# Designing a minibinder against a Bacillales winged helix-turn-helix regulator

A helical leucine sits in the middle of this binding site, with a proline beside it and acidic side chains toward either end. It belongs to the target, a winged helix-turn-helix transcriptional regulator from Bacillales. All structures and binding effects here come from computed models of the complex, not from measurement.

Target sequence: MQNKNDFQTDIVLNVMRASNLLSRIGGKITASVGVHSIQQWMLLNRIANHEGLAIKDLRQDTLVTKQNISSMVERLRQAGYVFTYEDFSDRRITRVKLTEQGHQILTDLTPLTYSTNDQIFEVFSSEELLYFASLVERLVSHLGQNIERKE

Starting minibinder, 94 residues: SAVEESLAKLAASGGDPARSFRALQRLRALLVRLNGGDEEKADRQVRYSAEFVLAARRAGPDARALLERMLRVLYPDDEEAFRAVRDINFEILR

Predicted structure:
């Protein structure tokens, strides 16, 4: 094994390559049901898990920047997957919920996502995959905290 | 079993149970072969196919097109596997 710096560089490059490949796969999945990007799919899932969340609070996903959030919500609204409304107590706050069609599209995508994930991760044992998930989660959390501190 | 569980879900939403049962058995046999004998993986894929058919049924007149697009995601390059899996899923959908 080469020195630690060579190994770290290899990890960085391979994570970036994996991200690109996963984005291509995700694009095919979402296109099959008419969702235009993995980012739109992730936003739908976040809204589904946080019904009525203010649009300003949606950016806590590292794949969705705040400068893109309003335009992504508008695209989902125009597609019929979400609706927006003013907060009852503060009309300056816009909140978002899934429409019935939005819930249905997530339900329709779930088995395809699971089936594709089986293909993506079949090279790992269950034990390896659990460990990999832990390592990736720790890295993402660490990097996200550093970015938030600089903002 | 995966076939019996899948049949129960599919029968609740429509279709012909006898046709679906026979098609699911054929699908499982095909998937076992495609996965090199891995029965556990084949069983998971049978359950996924049942969900694809349920999703397709909700699409109304676009059901066959949606089902075909979903299956193409899983078999992008293997035309023989794609067609074999697709045709059995169409039998279940009908």
């Amino acid at each position: 094994m080469q020195n630690k710096n060579d190994f770290q560089t290899d990890i960085v490059l391979n994570v970036m390559r994996a991200s690109n490949l996963l984005s291509r796969i995700g694009g095919k999945i979402t296109a099959s049901v008419g969702v235009h990007s993995i980012q739109q799919w992730m936003l739908l899932n976040r809204i589904a898990n946080h019904e009525g969340l203010a649009i300003k609070d949606l950016r806590q996903d590292t794949l969705v920047t705040k400068q893109n959030i309003s335009s992504m919500v508008e695209r989902l609204r125009q597609a019929g997957y979400v609706f927006t409304y003013e907060d009852f107590s503060d009309r300056r706050i816009t909140r978002v919920k899934l429409t019935e069609q939005g819930h249905q599209i997530l339900t329709d995508l779930t088995p395809l996502t699971y089936s594709t994930n089986d293909q993506i991760f079949e090279v790992f044992s269950s034990e390896e995959l659990l460990y990999f998930a832990s390592l990736v989660e720790r890295l993402v959390s660490h990097l996200g905290q550093n970015i938030e501190r600089k903002e | 079993s995966a076939v019996e569980e899948s049949l129960a879900k599919l029968a609740a939403s429509g279709g012909d149970p006898a046709r679906s049962f026979r098609a699911l058995q054929r699908l499982r046999a095909l998937l076992v072969r495609l996965n090199g004998g891995d029965e556990e993986k084949a069983d998971r894929q049978v359950r996924y196919s049942a969900e694809f058919v349920l999703a397709a049924r909700r699409a109304g007149p676009d059901a066959r097109a949606l089902l075909e697009r979903m299956l193409r995601v899983l078999y992008p390059d293997d035309e023989e596997a794609f067609r074999a899996v697709r045709d059995i899923n169409f039998e279940i959908l009908r």

That leucine is target Leu112, met by binder Phe52 from helix 3 and Met70, Val73 and Leu74 from helix 4. Along helix 3, binder Lys41, Arg44 and Arg58 form salt bridges with target Glu122, Asp118 and Asp108, respectively. Every mutation below is in the binder, and each candidate is built from and compared with the running best.

## The central patch and its acidic edges

The first candidate combines Leu66→Glu and Met70→Phe on helix 4, and it ranks far lower. Originally, Leu66 grazes target Ser32 and Val33, while Met70 rests against target Leu112. The variant has no reliable bound pose. A carboxylate near nonpolar surface could be costly, as could a rigid ring replacing a flexible chain, but the two effects cannot be separated.

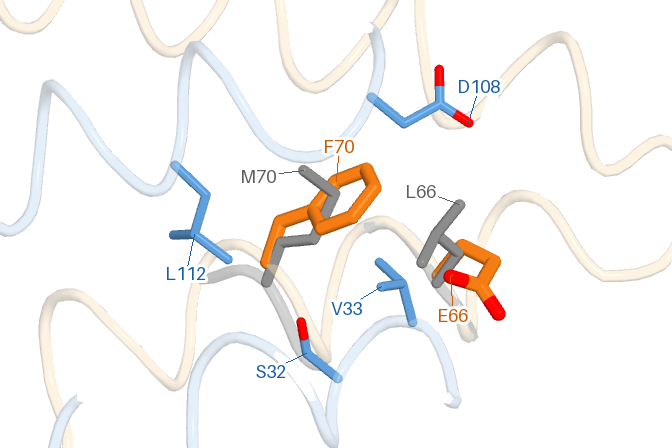
Met70→Phe and Leu66→Glu laid onto the earlier pose near target Ser32, Val33 and Leu112, with old side chains gray, new ones orange and target residues blue. Only one of the repeated predictions is pictured each time, with dashes for its possible hydrogen bonds; the text follows the consensus of the predictions, so the two can differ.

With Ala55→Glu on helix 3 and Leu74→Asn on helix 4, predicted binding is far weaker. Ala55 lies against target Asp108, where a glutamate would plausibly be repelled. Leu74 covers target Leu112 and Ser115, and its backbone hydrogen-bonds to target Gln119. Asparagine keeps that backbone but offers less nonpolar surface. No dependable complex emerges to test either explanation.

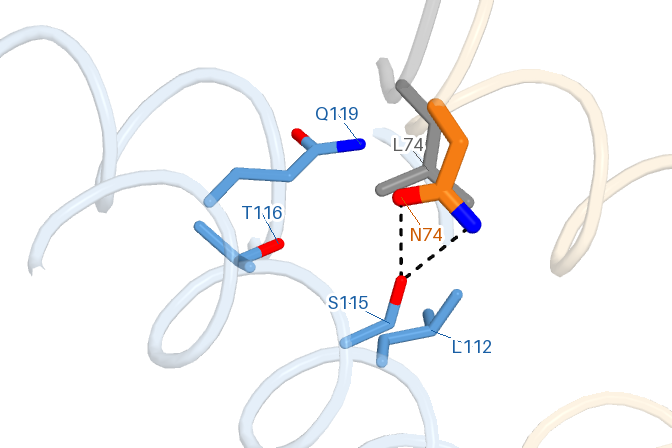
Leu74→Asn beside target Leu112, Ser115, Thr116 and Gln119.

Pairing Ser13→Ala on helix 1 with Ala59→Arg on helix 3 is predicted to be beneficial. Position 13 has no lasting target contact before or after. Ala59 has none either, but the longer, positive arginine reaches target Asp108 and forms a salt bridge. That is the likelier source of the gain, although it is not tested alone. Both mutations enter the running best.

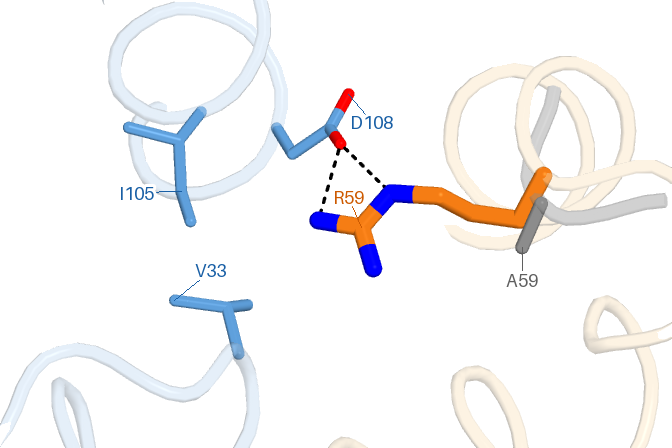
Ala59→Arg with target Val33, Ile105 and Asp108.

Next come Phe52→His and Met70→Leu, which together rank far lower. Phe52 spans target Pro111 and Leu112, and Met70 shares that leucine. The variant cannot be placed with confidence. Histidine may be too polar for this patch, or branched leucine may fit poorly in methionine's space.

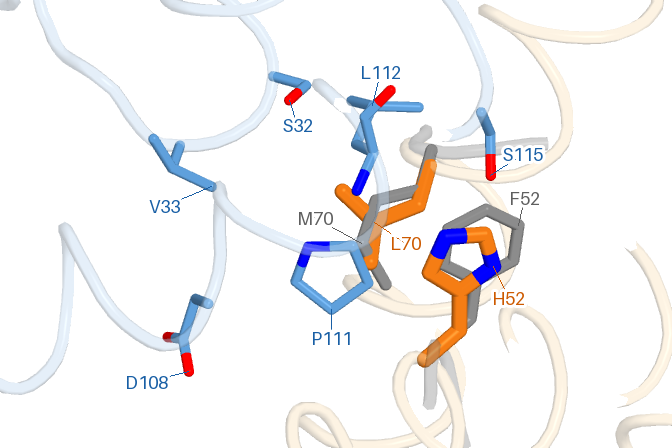
Phe52→His and Met70→Leu near target Val33, Pro111, Leu112 and Ser115.

Tyr48→Lys on helix 3, with Glu80→Asp on helix 5, is predicted to be strongly deleterious. Tyr48 lies across target Tyr114, Ser115 and Asp118 and hydrogen-bonds to that aspartate, whereas Glu80 makes no persistent contact. The new binding geometry is unresolved. Lysine could in principle pair with the aspartate, but losing the broad ring and its hydroxyl is the more plausible cause of the drop.

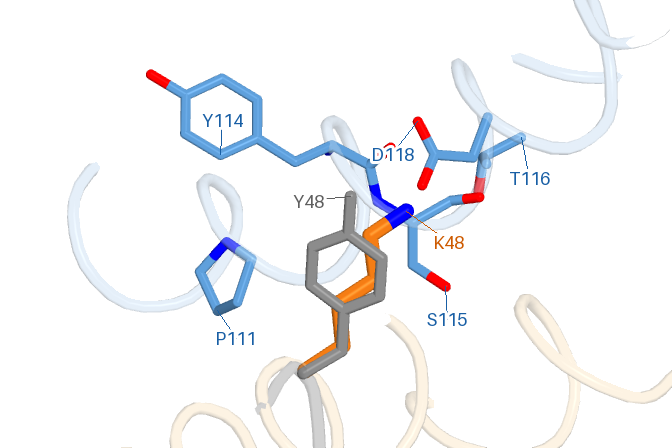
Tyr48→Lys laid onto the earlier pose, with target Tyr114, Ser115 and Asp118.

## The scaffold behind the interface

A candidate carrying Leu31→Phe on helix 2 and Ala63→Gly on helix 4 ranks higher and becomes the running best. Neither position holds a steady contact with the target in either form, so the contacts do not explain the gain. A change in how the binder's own helices settle is one possibility.

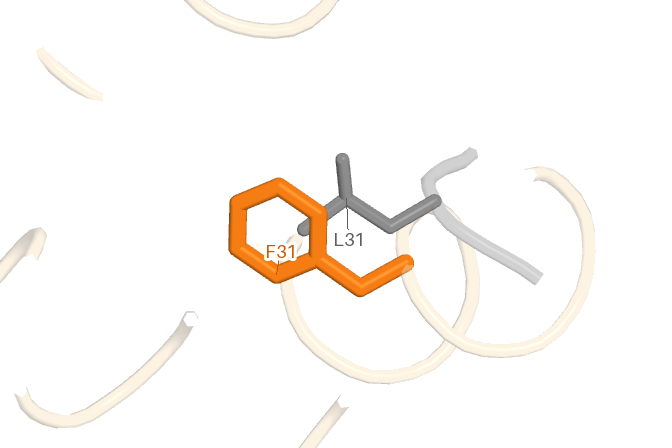
Leu31→Phe, with no target residue close enough to draw.

The combination of Ala11→Val, Ala18→Glu and Asn89→His is predicted to be neutral. These positions, on helices 1, 2 and 5, do not consistently engage the target before or after, which fits the result. The running best stays as it is.

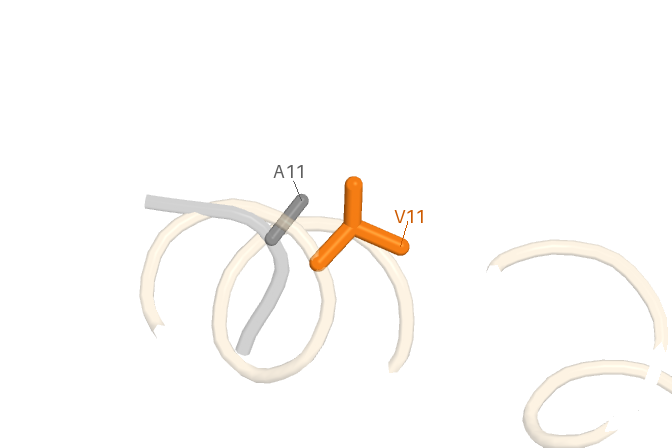
Ala11→Val, with no target residue within drawing distance.

## Helices 3 and 4 along the target helix

Predicted binding is weaker with Arg58→Leu and Met70→Ser. In the running best, Arg58 leans on target Gln104 and pairs with target Asp108; the uncharged leucine only brushes target Thr107. Ser70 still touches target Leu112, as methionine does.

Other contacts shift too. Binder Tyr48 loses its hydrogen bond to target Asp118, and binder Ala55 and Leu66 part from target Asp108 and Val33. Binder Arg44, Phe52 and Arg59 gain packing against target Asp118, Ser115 and Gln104, respectively, apparently without making up the difference. The lost salt bridge and the smaller side chain at 70 may both contribute.

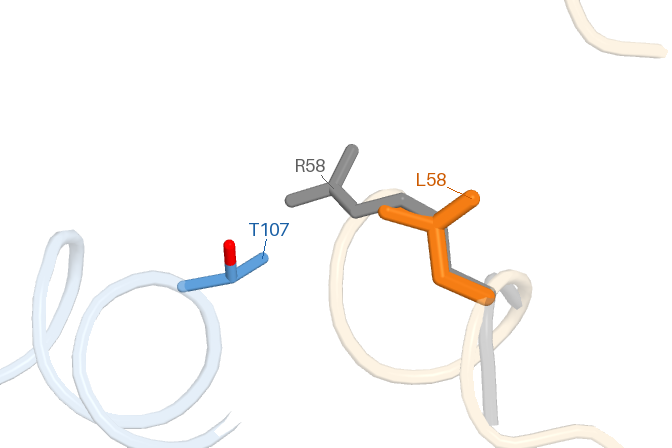
Arg58→Leu near target Thr107, with the old binder laid onto the new pose.

Gln25→Arg on helix 2, together with Phe52→Ile, ranks about the same and is not kept. Neither residue at 25 has a regular target partner. Ile52 retains the contact with target Pro111 but gives up target Leu112, while binder Val73 picks up target Lys28. This suggests that position 52 can do without an aromatic ring.

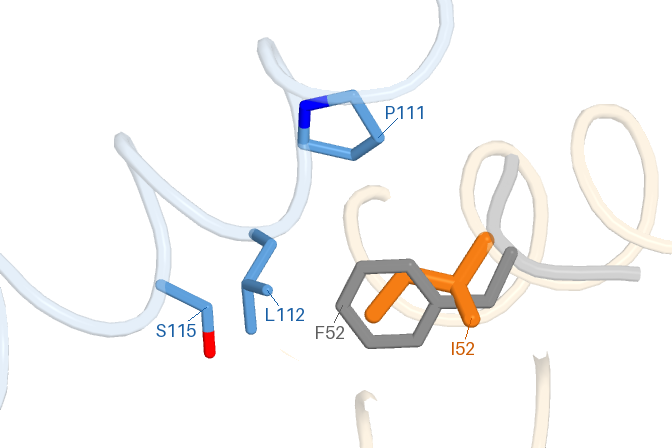
Phe52→Ile facing target Pro111, Leu112 and Ser115.

The candidate with Phe52→Asp, Leu66→Tyr and Arg69→Asn ranks far lower. In the running best, Phe52 covers target Pro111 and Leu112, Leu66 meets target Val33, and Arg69 on helix 4 lies along target Ser32 and hydrogen-bonds to its backbone. The variant finds no convincing placement. Burying aspartate against nonpolar residues is a likely penalty, though the bulkier tyrosine and shorter asparagine could also matter.

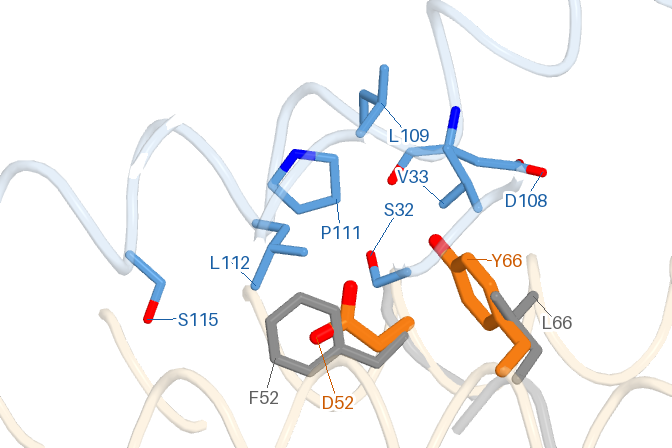
Phe52→Asp and Leu66→Tyr laid onto the earlier pose near target Ser32, Val33, Pro111 and Leu112.

Combining Ala11→Val with Phe52→Ile leaves predicted binding essentially unchanged. Position 11 again makes no stable target contact, and Ile52 again touches target Pro111 without the ring's reach to target Leu112. Isoleucine appears tolerated, but the pair is not carried forward.

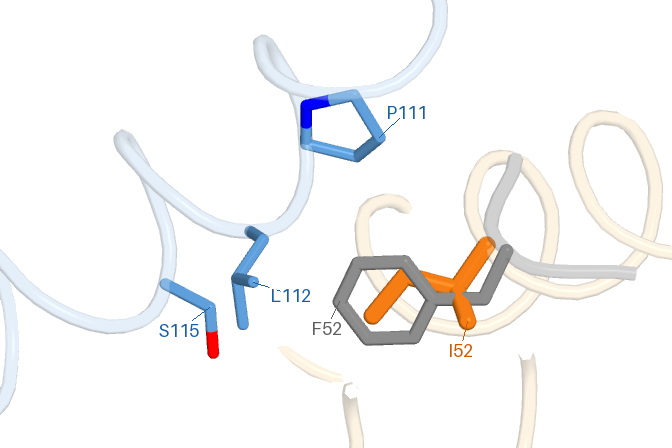
Phe52→Ile alongside target Pro111, Leu112 and Ser115.

For Arg44→Tyr, Arg58→Ser and Arg69→Leu, predicted binding is far weaker. These arginines supply salt bridges to target Asp118 and Asp108 and the hydrogen bond to the backbone of target Ser32. None of the replacements is charged, and their contacts cannot be modelled reliably. Removing so much positive charge from a face that meets acidic residues probably hurts, though no single arginine can be blamed.

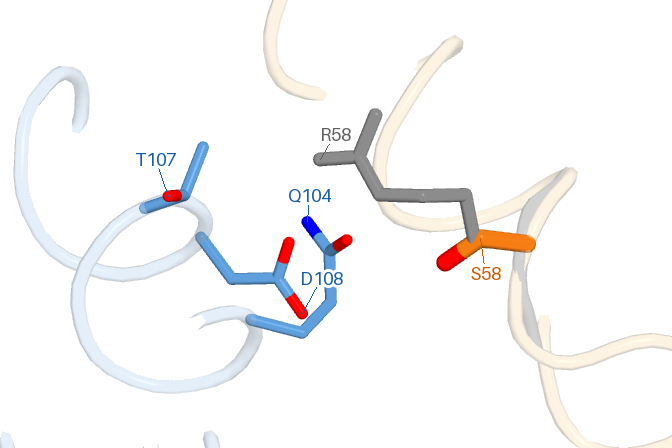
Arg58→Ser laid onto the earlier pose, with target Gln104, Thr107 and Asp108.

Tyr48→Lys and Phe52→Leu together are predicted to be strongly deleterious. The original rings cover the target helix from Pro111 to Asp118, and without them the bound arrangement is uncertain. Since isoleucine is tolerated at 52 and both candidates with Lys48 fall sharply, suspicion rests mainly on losing the tyrosine. Leucine at 52 is not cleared, however.

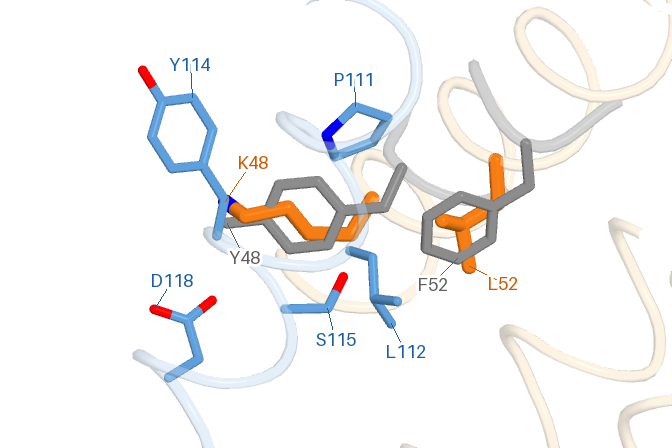
Tyr48→Lys and Phe52→Leu with target Pro111, Leu112, Tyr114 and Asp118.

## Scaffold positions and the proline contact

With Gln25→Arg and Asn35→Ser, both on helix 2, the candidate ranks level with the running best and is not adopted. Each mutation exchanges one polar side chain for another, and neither the old nor the new residues keep up any contact with the target.

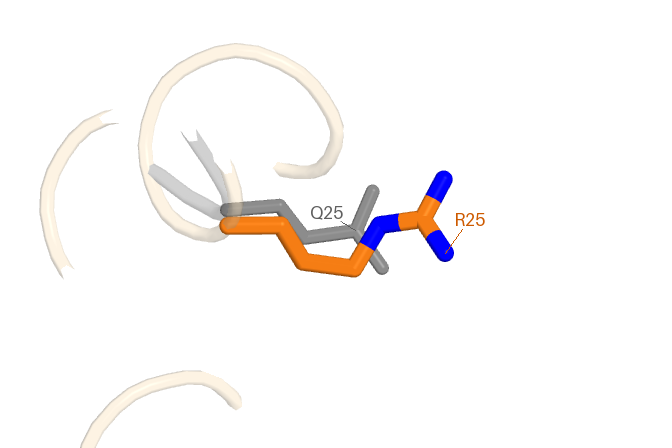
Gln25→Arg, with no target residue near enough to show.

Ala11→Val, Phe52→Ile and Leu67→Ile together rank higher, and all three join the running best. Ile52 keeps target Pro111 and releases target Leu112, while positions 11 and 67 have no sustained target contact before or after. Binder Val73 gains target Lys28, and binder Leu66 loses target Val33.

Because the first two mutations are neutral as a pair, Leu67→Ile on helix 4 appears to make the difference in this background. It may adjust packing inside the binder. The contacts do not settle the matter, since the one with target Lys28 also appears in a neutral candidate.

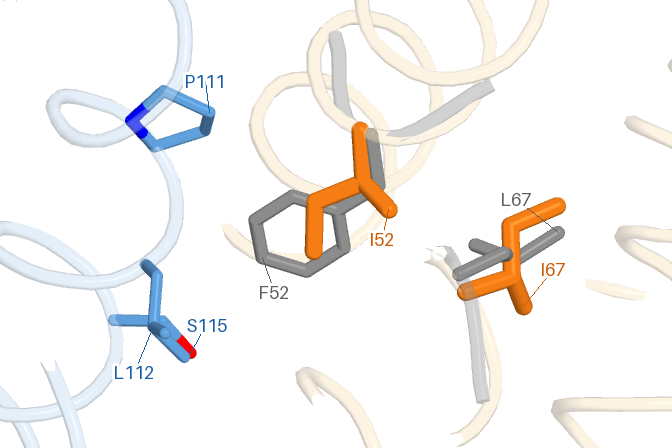
Phe52→Ile and Leu67→Ile with target Pro111, Leu112 and Ser115.

## The interface as a whole

The overall best carries Ala11→Val, Ser13→Ala, Leu31→Phe, Phe52→Ile, Ala59→Arg, Ala63→Gly and Leu67→Ile. It ranks far higher than the start, and its interface is predicted with moderate confidence.

Final sequence: SAVEESLAKLVAAGGDPARSFRALQRLRALFVRLNGGDEEKADRQVRYSAEIVLAARRRGPDGRALIERMLRVLYPDDEEAFRAVRDINFEILR

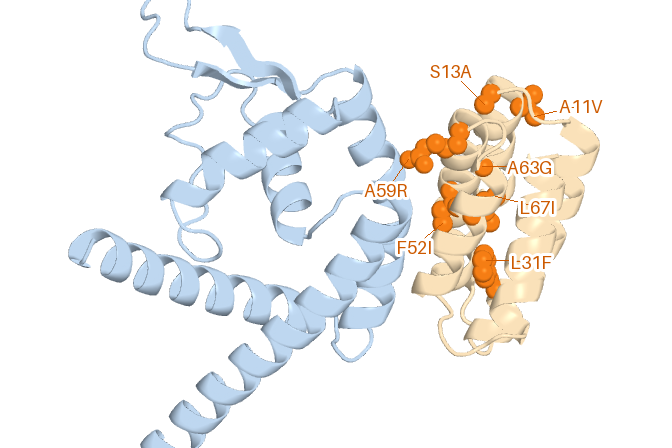
The final complex, with the target pale blue, the binder pale orange and side chains that differ from the start as orange spheres.

The predictions favor a nonpolar center flanked by positive charge. Binder Met70, Val73 and Leu74 cover target Leu112, and phenylalanine or isoleucine at 52 meets target Pro111. Binder Tyr48 lays its ring against target Tyr114 and Ser115 and hydrogen-bonds to target Asp118. Around them, long basic side chains suit the site: binder Lys41 for target Glu122, Arg44 for target Asp118, Arg58 and Arg59 for target Asp108, and Arg69 for the backbone of target Ser32. Scaffold positions such as 31, 63 and 67 are also worth varying.

The changes to avoid are inferred from combined mutations, so each carries some doubt. The predictions disfavor acidic residues at binder positions 52, 55 and 66, polar replacements in the central patch, lysine at 48, and removal of the interface arginines. Every candidate that replaces Met70 also ranks lower, so they favor keeping that flexible, nonpolar side chain against the target's central leucine.